# Side-chain changes in a nanobody against a Liriomyza odorant binding protein

The target, an odorant binding protein from Liriomyza: MKFITFLLCAGAALAFVQCQDMPEKMKAIKEACQVESRASEDDIKAIAQGMPATSREGKCYHACFMKKLEVLSESGKLDAVKTKAFVSTLSQGNDLTTFMDIIDNCAPIEVEANHCEAASQYADCFTTMAKDKGVKLPRL

The starting nanobody: QVQLVESGGGLVQAGGSLRLSCAASGSPISDYTMGWYRQAPGKQRELVAAIIPDGRAFYADSVKGRFTLSRDNAKNTVYLQMNSLKPEDTAVYYCNVLILREYWGQGTQVTVSS

In silico complex, binder last:
Amino acid sequence: MKFITFLLCAGAALAFVQCQDMPEKMKAIKEACQVESRASEDDIKAIAQGMPATSREGKCYHACFMKKLEVLSESGKLDAVKTKAFVSTLSQGNDLTTFMDIIDNCAPIEVEANHCEAASQYADCFTTMAKDKGVKLPRL
Amino acid sequence: QVQLVESGGGLVQAGGSLRLSCAASGSPISDYTMGWYRQAPGKQRELVAAIIPDGRAFYADSVKGRFTLSRDNAKNTVYLQMNSLKPEDTAVYYCNVLILREYWGQGTQVTVSS
């Protein structure tokens, strides 16, 4: 018999599983989206710190990331239900109610047809509302 | 850790109702977002409904208005009330703790006949 959870999300012996899979999936998405968008390391770092994308490449990195997470649909619209589910996999506790409100208010905004610009517009809506409501968005 | 047991599935005629239960043990579920997913043969598993700790629920568009998700933290259980069932609701239904995401039970079969 082996116990598979020496460190729950840290790589126990044999049944070391889903927590490791999620960080690897997120790393793979980040790498693929960096290649696809040609975003600079500085763009990616700024976005990871909650700063707005200012370059086309940074905006396209965001769009790529949101599409691979299925929060931005192939039509360039936010999928409110999938976004709520995704946030629920990253967070628990009191901030979830506020995150649900933010998603409900941001999902119906009008966005540009260009998906890189649309992603930036959704990101700006999320960031502005999070600041107004005094919460921090979950980091990827 | 948390163990989840789904029940309440079965065969029902279109327009009928079923109530699914997800009984949890091992840890309280009061601080977790709980969800129901379904998988029809040959399709990917999809979210049906989820309920956050404060009791607010959200639903896939295909079930909104027909399904109601609730939680009873004293019984450590969540319930999915499914009304106005359609043949396209036929699937295996799974309960899940969203933040723990990889732990799936056997599920409960729901079959809606025309």
């Amino acid at each position: 018999m082996k116990f598979i959870t020496f460190l729950l999300c840290a790589g126990a012996a044999l049944a070391f599983v889903q927590c490791q899979d999620m960080p690897e999936k997120m790393k793979a998405i980040k790498e693929a989206c960096q290649v696809e968008s040609r975003a600079s390391e500085d763009d990616i770092k700024a976005i990871a710190q909650g700063m707005p994308a200012t370059s086309r490449e940074g905006k396209c990195y965001h769009a790529c990331f949101m599409k691979k997470l299925e929060v931005l649909s192939e039509s360039g619209k936010l999928d409110a239900v999938k976004t709520k589910a995704f946030v629920s996999t990253l967070s628990q506790g009191n901030d979830l109610t506020t995150f649900m409100d933010i998603i409900d208010n941001c999902a119906p905004i009008e966005v540009e047809a260009n998906h890189c610009e649309a992603a930036s517009q959704y990101a700006d809506c999320f960031t502005t509302m999070a600041k107004d409501k005094g919460v921090k968005l979950p980091r990827l | 850790q948390v163990q989840l047991v789904e029940s309440g599935g079965g065969l029902v005629q279109a327009g009928g109702s079923l109530r699914l239960s997800c009984a949890a043990s091992g840890s309280p579920i009061s601080d977790y977002t709980m969800g129901w997913y379904r998988q029809a043969p040959g399709k990917q598993r999809e979210l049906v409904a989820a309920i956050i700790p404060d009791g607010r629920a959200f639903y896939a568009d295909s079930v909104k208005g027909r399904f109601t998700l609730s939680r009873d933290n004293a019984k450590n259980t969540v319930y999915l009330q499914m009304n106005s069932l359609k043949p396209e609701d036929t699937a295996v239904y799974y309960c899940n703790v969203l933040i723990l995401r990889e732990y799936w039970g056997q599920g409960t079969q729901v079959t809606v006949s025309s």

The site was mostly helical. The nanobody's CDR1 and CDR2 loops lay against the target stretch from Lys84 to Asp101, while CDR3 touched that stretch and reached Gln18 and Met22. Numbering is sequential along each chain, with no antibody scheme applied. All structures and outcomes here were computed, and no affinity was measured.

Variant 1. With Tyr32 to Arg, Arg56 to Asn and Glu102 to Val, the binder was predicted to fall far short of the starting design. Tyr32 had rested on target Gln92, Glu102 on target Gln18, and Arg56 had formed a salt bridge with target Asp101. Neutral Asn could not supply that charge pairing, and no reliable pose emerged.

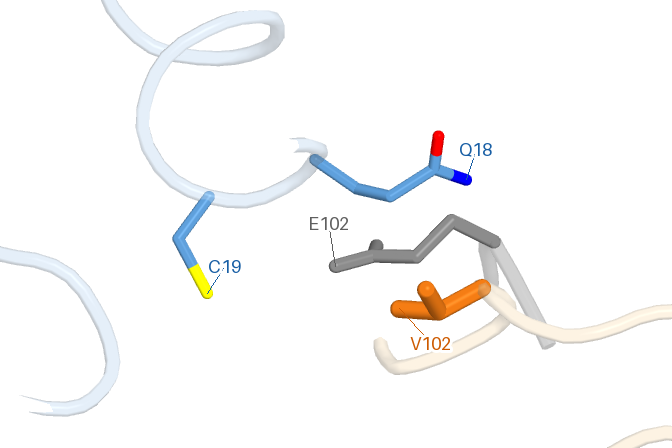
Glu102 to Val near Gln18 and Cys19, overlaid on the earlier pose, with the old side chain gray, the new one orange and target residues blue. In every panel, a dashed line is a polar contact in that particular model; some don't hold up in repeat predictions, and the text doesn't count them.

Variant 2. Adding Arg56 to Asp, Phe58 to Leu and Ile99 to Val was expected to make binding much weaker. Asp put a negative charge where the binder had faced target Asp101. The other substitutions shrank side chains that had packed on the target, Phe58 on Lys84, Ala85 and Met100, and Ile99 on Ser91. The complex could not be modelled with confidence.

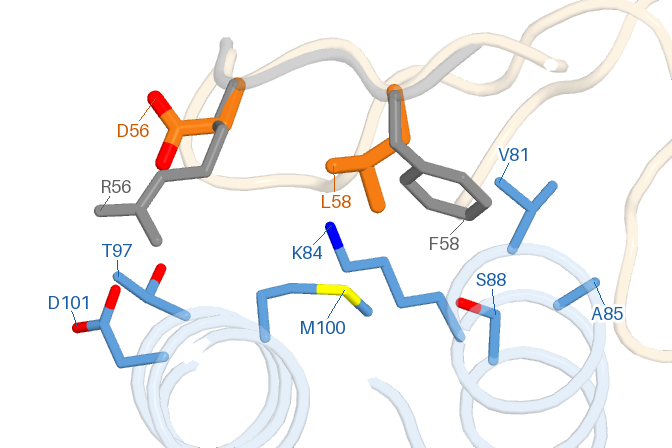
Phe58 to Leu and Arg56 to Asp on the earlier pose, near target Lys84, Ala85, Met100 and Asp101.

Variant 3. The mutant carried Thr33 to Ile, Arg56 to Tyr and Arg101 to Met, and predicted binding was greatly diminished. Thr33 had touched target Ser88, while Arg101 had packed on target Met22 and Thr89 and hydrogen-bonded to the Thr89 backbone. Met's side chain cannot donate that bond, and Tyr cannot replace the salt bridge at 56. The binder's placement became uncertain.

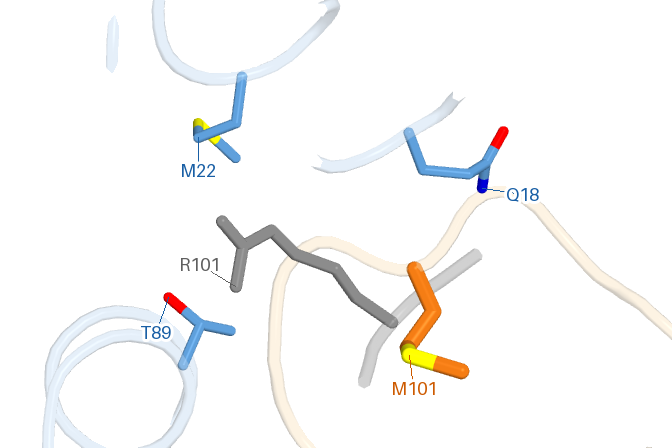
Arg101 to Met on the earlier pose, near target Gln18, Met22 and Thr89.

Variant 4. The Arg56 to Trp, Phe58 to Leu and Glu102 to Gly variant probably bound far worse, judging by the prediction. It gave up the charge facing target Asp101, the ring on target Lys84, Ala85 and Met100, and the side chain touching target Gln18. Trp's bulk apparently did not compensate, and no dependable pose was found.

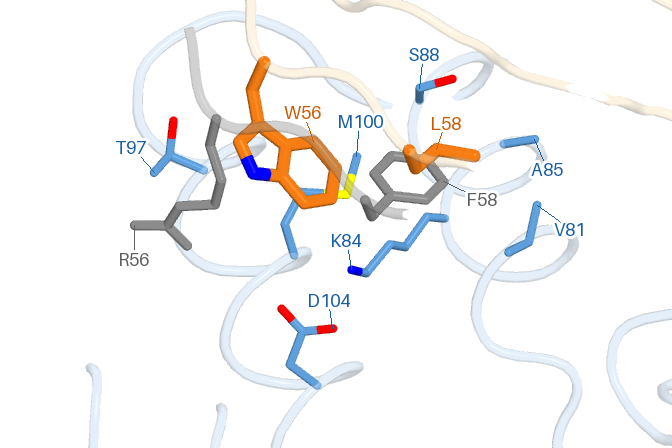
Phe58 to Leu and Arg56 to Trp, near target Lys84, Ala85, Met100 and Asp104.

Variant 5. Asp54 to Gly, Ile99 to Thr and Arg101 to Tyr gave a predicted improvement. Gly54 lost Asp's hydrogen bond to target Thr97, Thr99 left target Ser91 and only grazed Thr89, and Tyr101 traded target Met22 and Thr89 for Phe6 and Gln20. The pose shifted: binder Arg56 gained a second salt bridge, to Asp104, Phe58 reached Val81 and Leu100 met Met22, although Ile52 left Thr97. Removing a negative charge near the target's aspartates may have helped, but no substitution was tested alone. All three were carried forward as the running best.

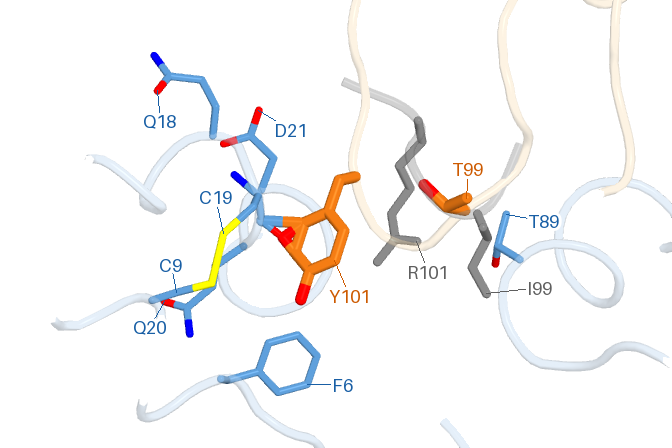
Arg101 to Tyr and Ile99 to Thr near target Phe6, Gln20 and Thr89, with the old binder overlaid on the new pose.

Variant 6. With Arg56 to Asp and Tyr101 to Arg, the binder underperformed the running best in the prediction. The salt bridges to target Asp101 and Asp104 vanished, as did the packing on target Phe6 and Gln20, and neither new residue found a lasting partner. Binder Pro53 met target Leu96 in the shifted pose, but this apparently could not offset the losses.

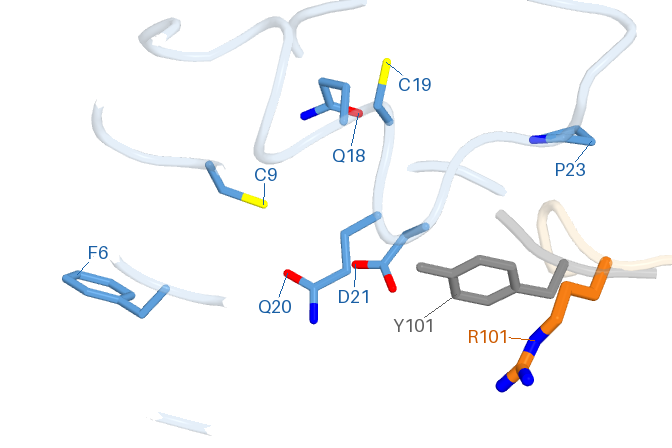
Tyr101 to Arg, near target Phe6, Gln20 and Asp21.

Variant 7. Adding Tyr59 to Asn, Leu100 to Tyr and Tyr101 to Arg was predicted to weaken binding greatly. Position 59 still only brushed target Val81. Tyr100 kept Leu's contact with target Met22 and added Gln18 and a hydrogen bond to Thr89, and binder Arg56 gained target Met100 as the pose moved. Arg101, however, left target Phe6 and Gln20 and merely skimmed Ala15 and Gln18. Losing that ring may have mattered, though the contacts did not explain so large a drop.

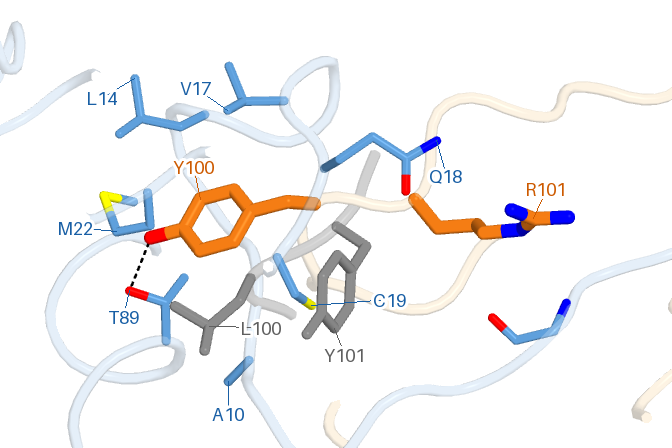
Tyr101 to Arg and Leu100 to Tyr, near target Gln18, Met22 and Thr89.

Variant 8. In the mutant with Thr33 to Asn, Ile52 to Asn and Leu98 to Thr, modelled binding was sharply diminished. On the target, Thr33 had touched Ser88, Ile52 had covered Leu96 and Met100, and Leu98 had sat on Ala85 and Ser88. More polar side chains probably suited these largely nonpolar contacts poorly, and no convincing pose remained.

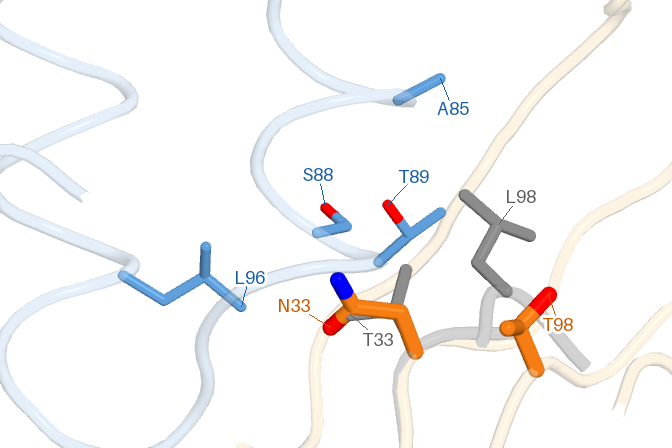
Leu98 to Thr and Thr33 to Asn on the earlier pose, near target Ala85, Ser88 and Leu96.

Variant 9. The Asp31 to Ser, Phe58 to Tyr and Tyr101 to Phe variant was predicted to bind far worse. Asp31 had only grazed target Gln92. One ring gained a hydroxyl beside target Val81, Lys84, Ala85 and Met100, while the other lost one beside target Phe6 and Gln20. The old contacts did not reveal why such modest changes left the pose unresolved.

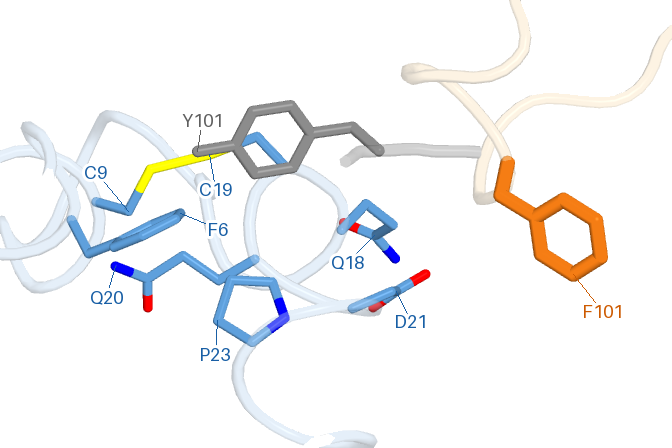
Tyr101 to Phe on the earlier pose, near target Phe6, Gln20 and Asp21.

Variant 10. Leu98 to Phe with Tyr103 to His brought a predicted improvement. Phe98 kept Leu's partners, target Ala85 and Ser88, while His103 lost Tyr's faint touch on target Cys19. The pose shifted, bringing binder Ile52 back onto Thr97, Pro53 onto Leu96 and Arg56 onto Met100. A broad ring may have seated better over the small helix side chains, though its effect could not be separated from that of His103. Both were kept in the new running best.

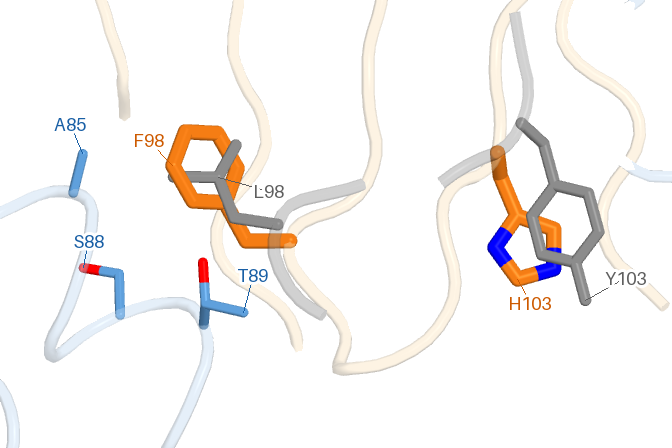
Leu98 to Phe and Tyr103 to His near target Ala85, Ser88 and Thr89, with the old binder overlaid on the new pose.

Variant 11. Given Ile52 to Thr and Pro53 to Leu, the binder was computed to trail the running best by a wide margin. Both original residues had packed on target Leu96, with Ile52 also covering Thr97 and Met100. Thr offered less nonpolar surface, and removing proline may have loosened the loop. No reliable pose was obtained.

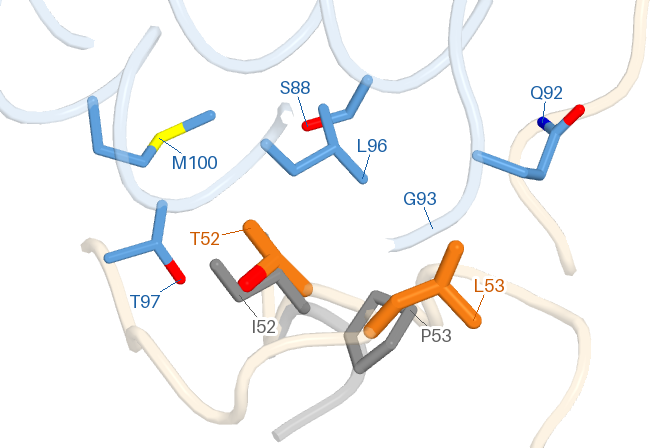
Ile52 to Thr and Pro53 to Leu on the earlier pose, near target Leu96, Thr97 and Met100.

Variant 12. Adding Thr33 to Ile, Arg56 to Lys and Phe98 to Ile was expected to make binding far weaker, and the pose became uncertain. Arg56 had bridged target Asp101 and Asp104 and packed on Met100, despite the nearby positive charge of Lys84. Lys kept the charge but lacked arginine's broad hydrogen-bonding tip. The two branched isoleucines may also have fitted poorly around target Ser88, which Thr33 and Phe98 had shared.

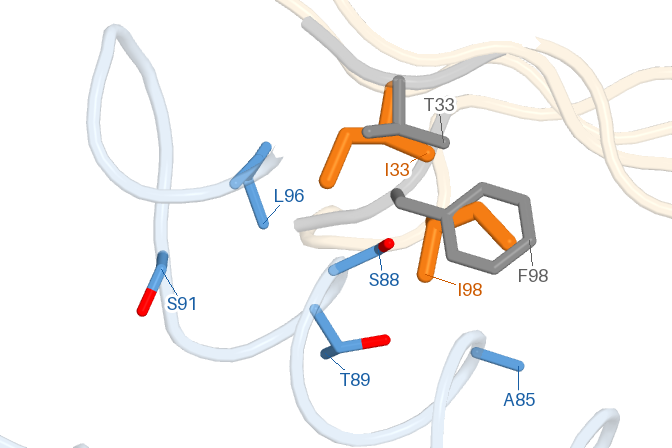
Phe98 to Ile and Thr33 to Ile on the earlier pose, near target Ala85 and Ser88.

Variant 13. The mutant combined Asp31 to Ile, Arg56 to Asn and Tyr59 to Leu, and predicted binding was heavily diminished, with no trustworthy pose. Asp31 had only brushed target Gln92 and Gly93, and Tyr59 target Val81. That made the loss of Arg56's salt bridges the likeliest cause, though not a proven one.

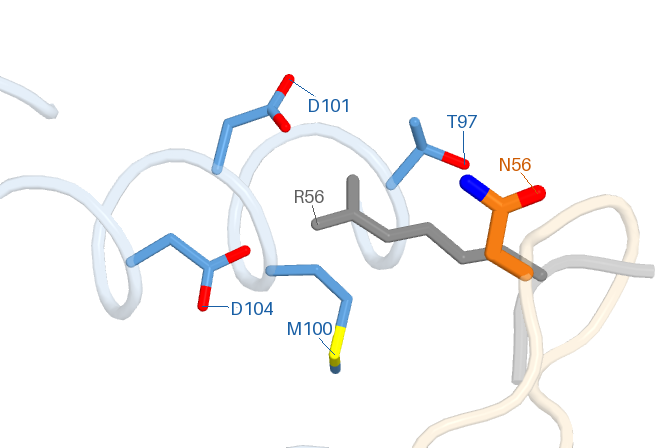
Arg56 to Asn on the earlier pose, near target Met100, Asp101 and Asp104.

Variant 14. The Arg56 to Asn, Phe98 to Asn and Glu102 to Tyr variant probably bound much worse, according to the model. It removed the charge facing the target aspartates and the ring on target Ala85 and Ser88, and put a bulky group where Glu102 had met target Cys19. Any of these might explain why the binder could not be placed confidently.

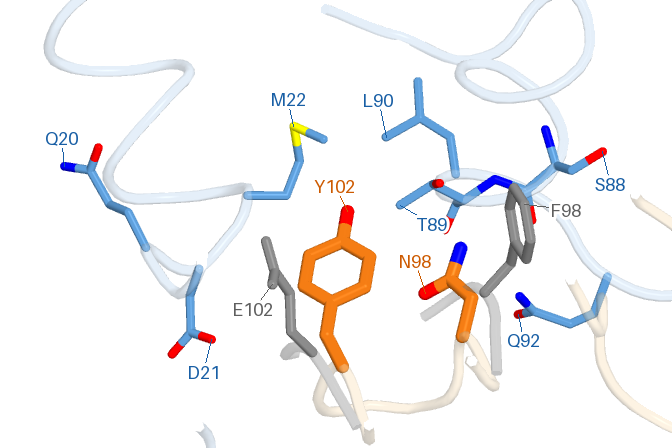
Glu102 to Tyr and Phe98 to Asn on the earlier pose, near target Gln20, Met22, Ser88 and Thr89.

Variant 15. Phe98 to Lys with Glu102 to Asp caused a large predicted impairment. Lys brought a charge to target Ala85 and Ser88, neither of which could neutralize it, and the shorter Asp may not have reached target Cys19. No clear pose emerged.

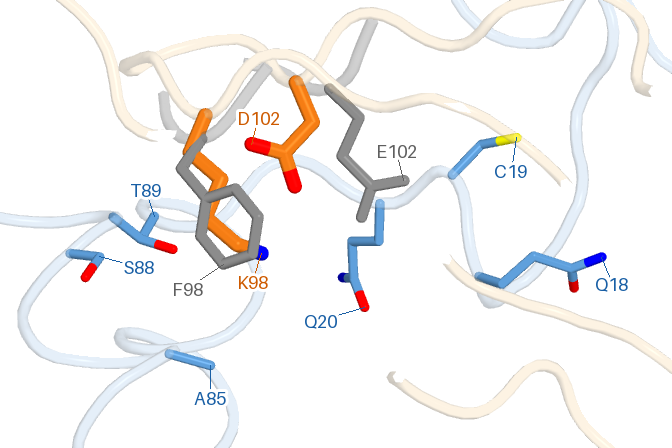
Phe98 to Lys and Glu102 to Asp on the earlier pose, near target Cys19, Ala85 and Ser88.

Variant 16. With Pro53 to Arg, Phe98 to Tyr and Glu102 to Asp, the binder was predicted to fall far below the running best. Arg replaced a compact nonpolar contact on target Leu96, Tyr added a hydroxyl near target Ala85 and Ser88, and Asp shortened the side chain beside target Cys19. Without a dependable pose, their effects could not be told apart.

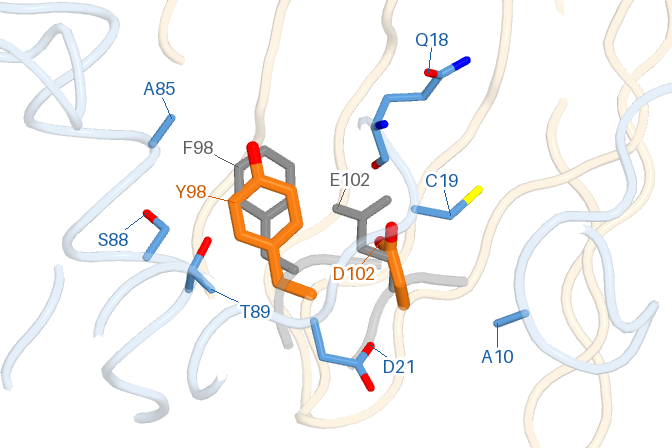
Phe98 to Tyr and Glu102 to Asp on the earlier pose, near target Cys19, Ala85 and Ser88.

The best design overall was variant 10: QVQLVESGGGLVQAGGSLRLSCAASGSPISDYTMGWYRQAPGKQRELVAAIIPGGRAFYADSVKGRFTLSRDNAKNTVYLQMNSLKPEDTAVYYCNVFTLYEHWGQGTQVTVSS

It carried Asp54 to Gly, Leu98 to Phe, Ile99 to Thr, Arg101 to Tyr and Tyr103 to His. It was predicted to bind far better than the start, with a confidently modelled interface.

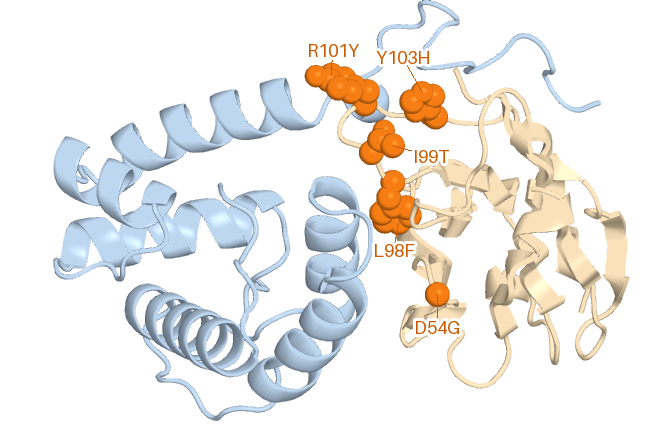
The final complex, with the target pale blue, the binder pale orange and side chains that differ from the start as orange spheres.

The predictions favored arginine at binder position 56, facing target Asp101 and Asp104. Every variant that replaced it fared worse, though always with other substitutions present. Around it, they favored nonpolar packing: Ile52 and Pro53 on target Leu96, and Phe58 across target Val81, Lys84, Ala85 and Met100. Binder Phe98 and the small Thr33 shared target Ser88, and Tyr32 rested on target Gln92.

At the other end, the favored CDR3 had Leu100 on target Met22 and Pro23, with a backbone-to-backbone hydrogen bond to Met22. Tyr101 ended up on target Asp21 and Pro23, and Glu102 on target Cys19. With the caveat that no substitution was isolated, the predictions argued against removing or reversing the charge at 56, putting polar or charged groups at 52 or 98, swapping out Phe58, and returning to arginine at 101.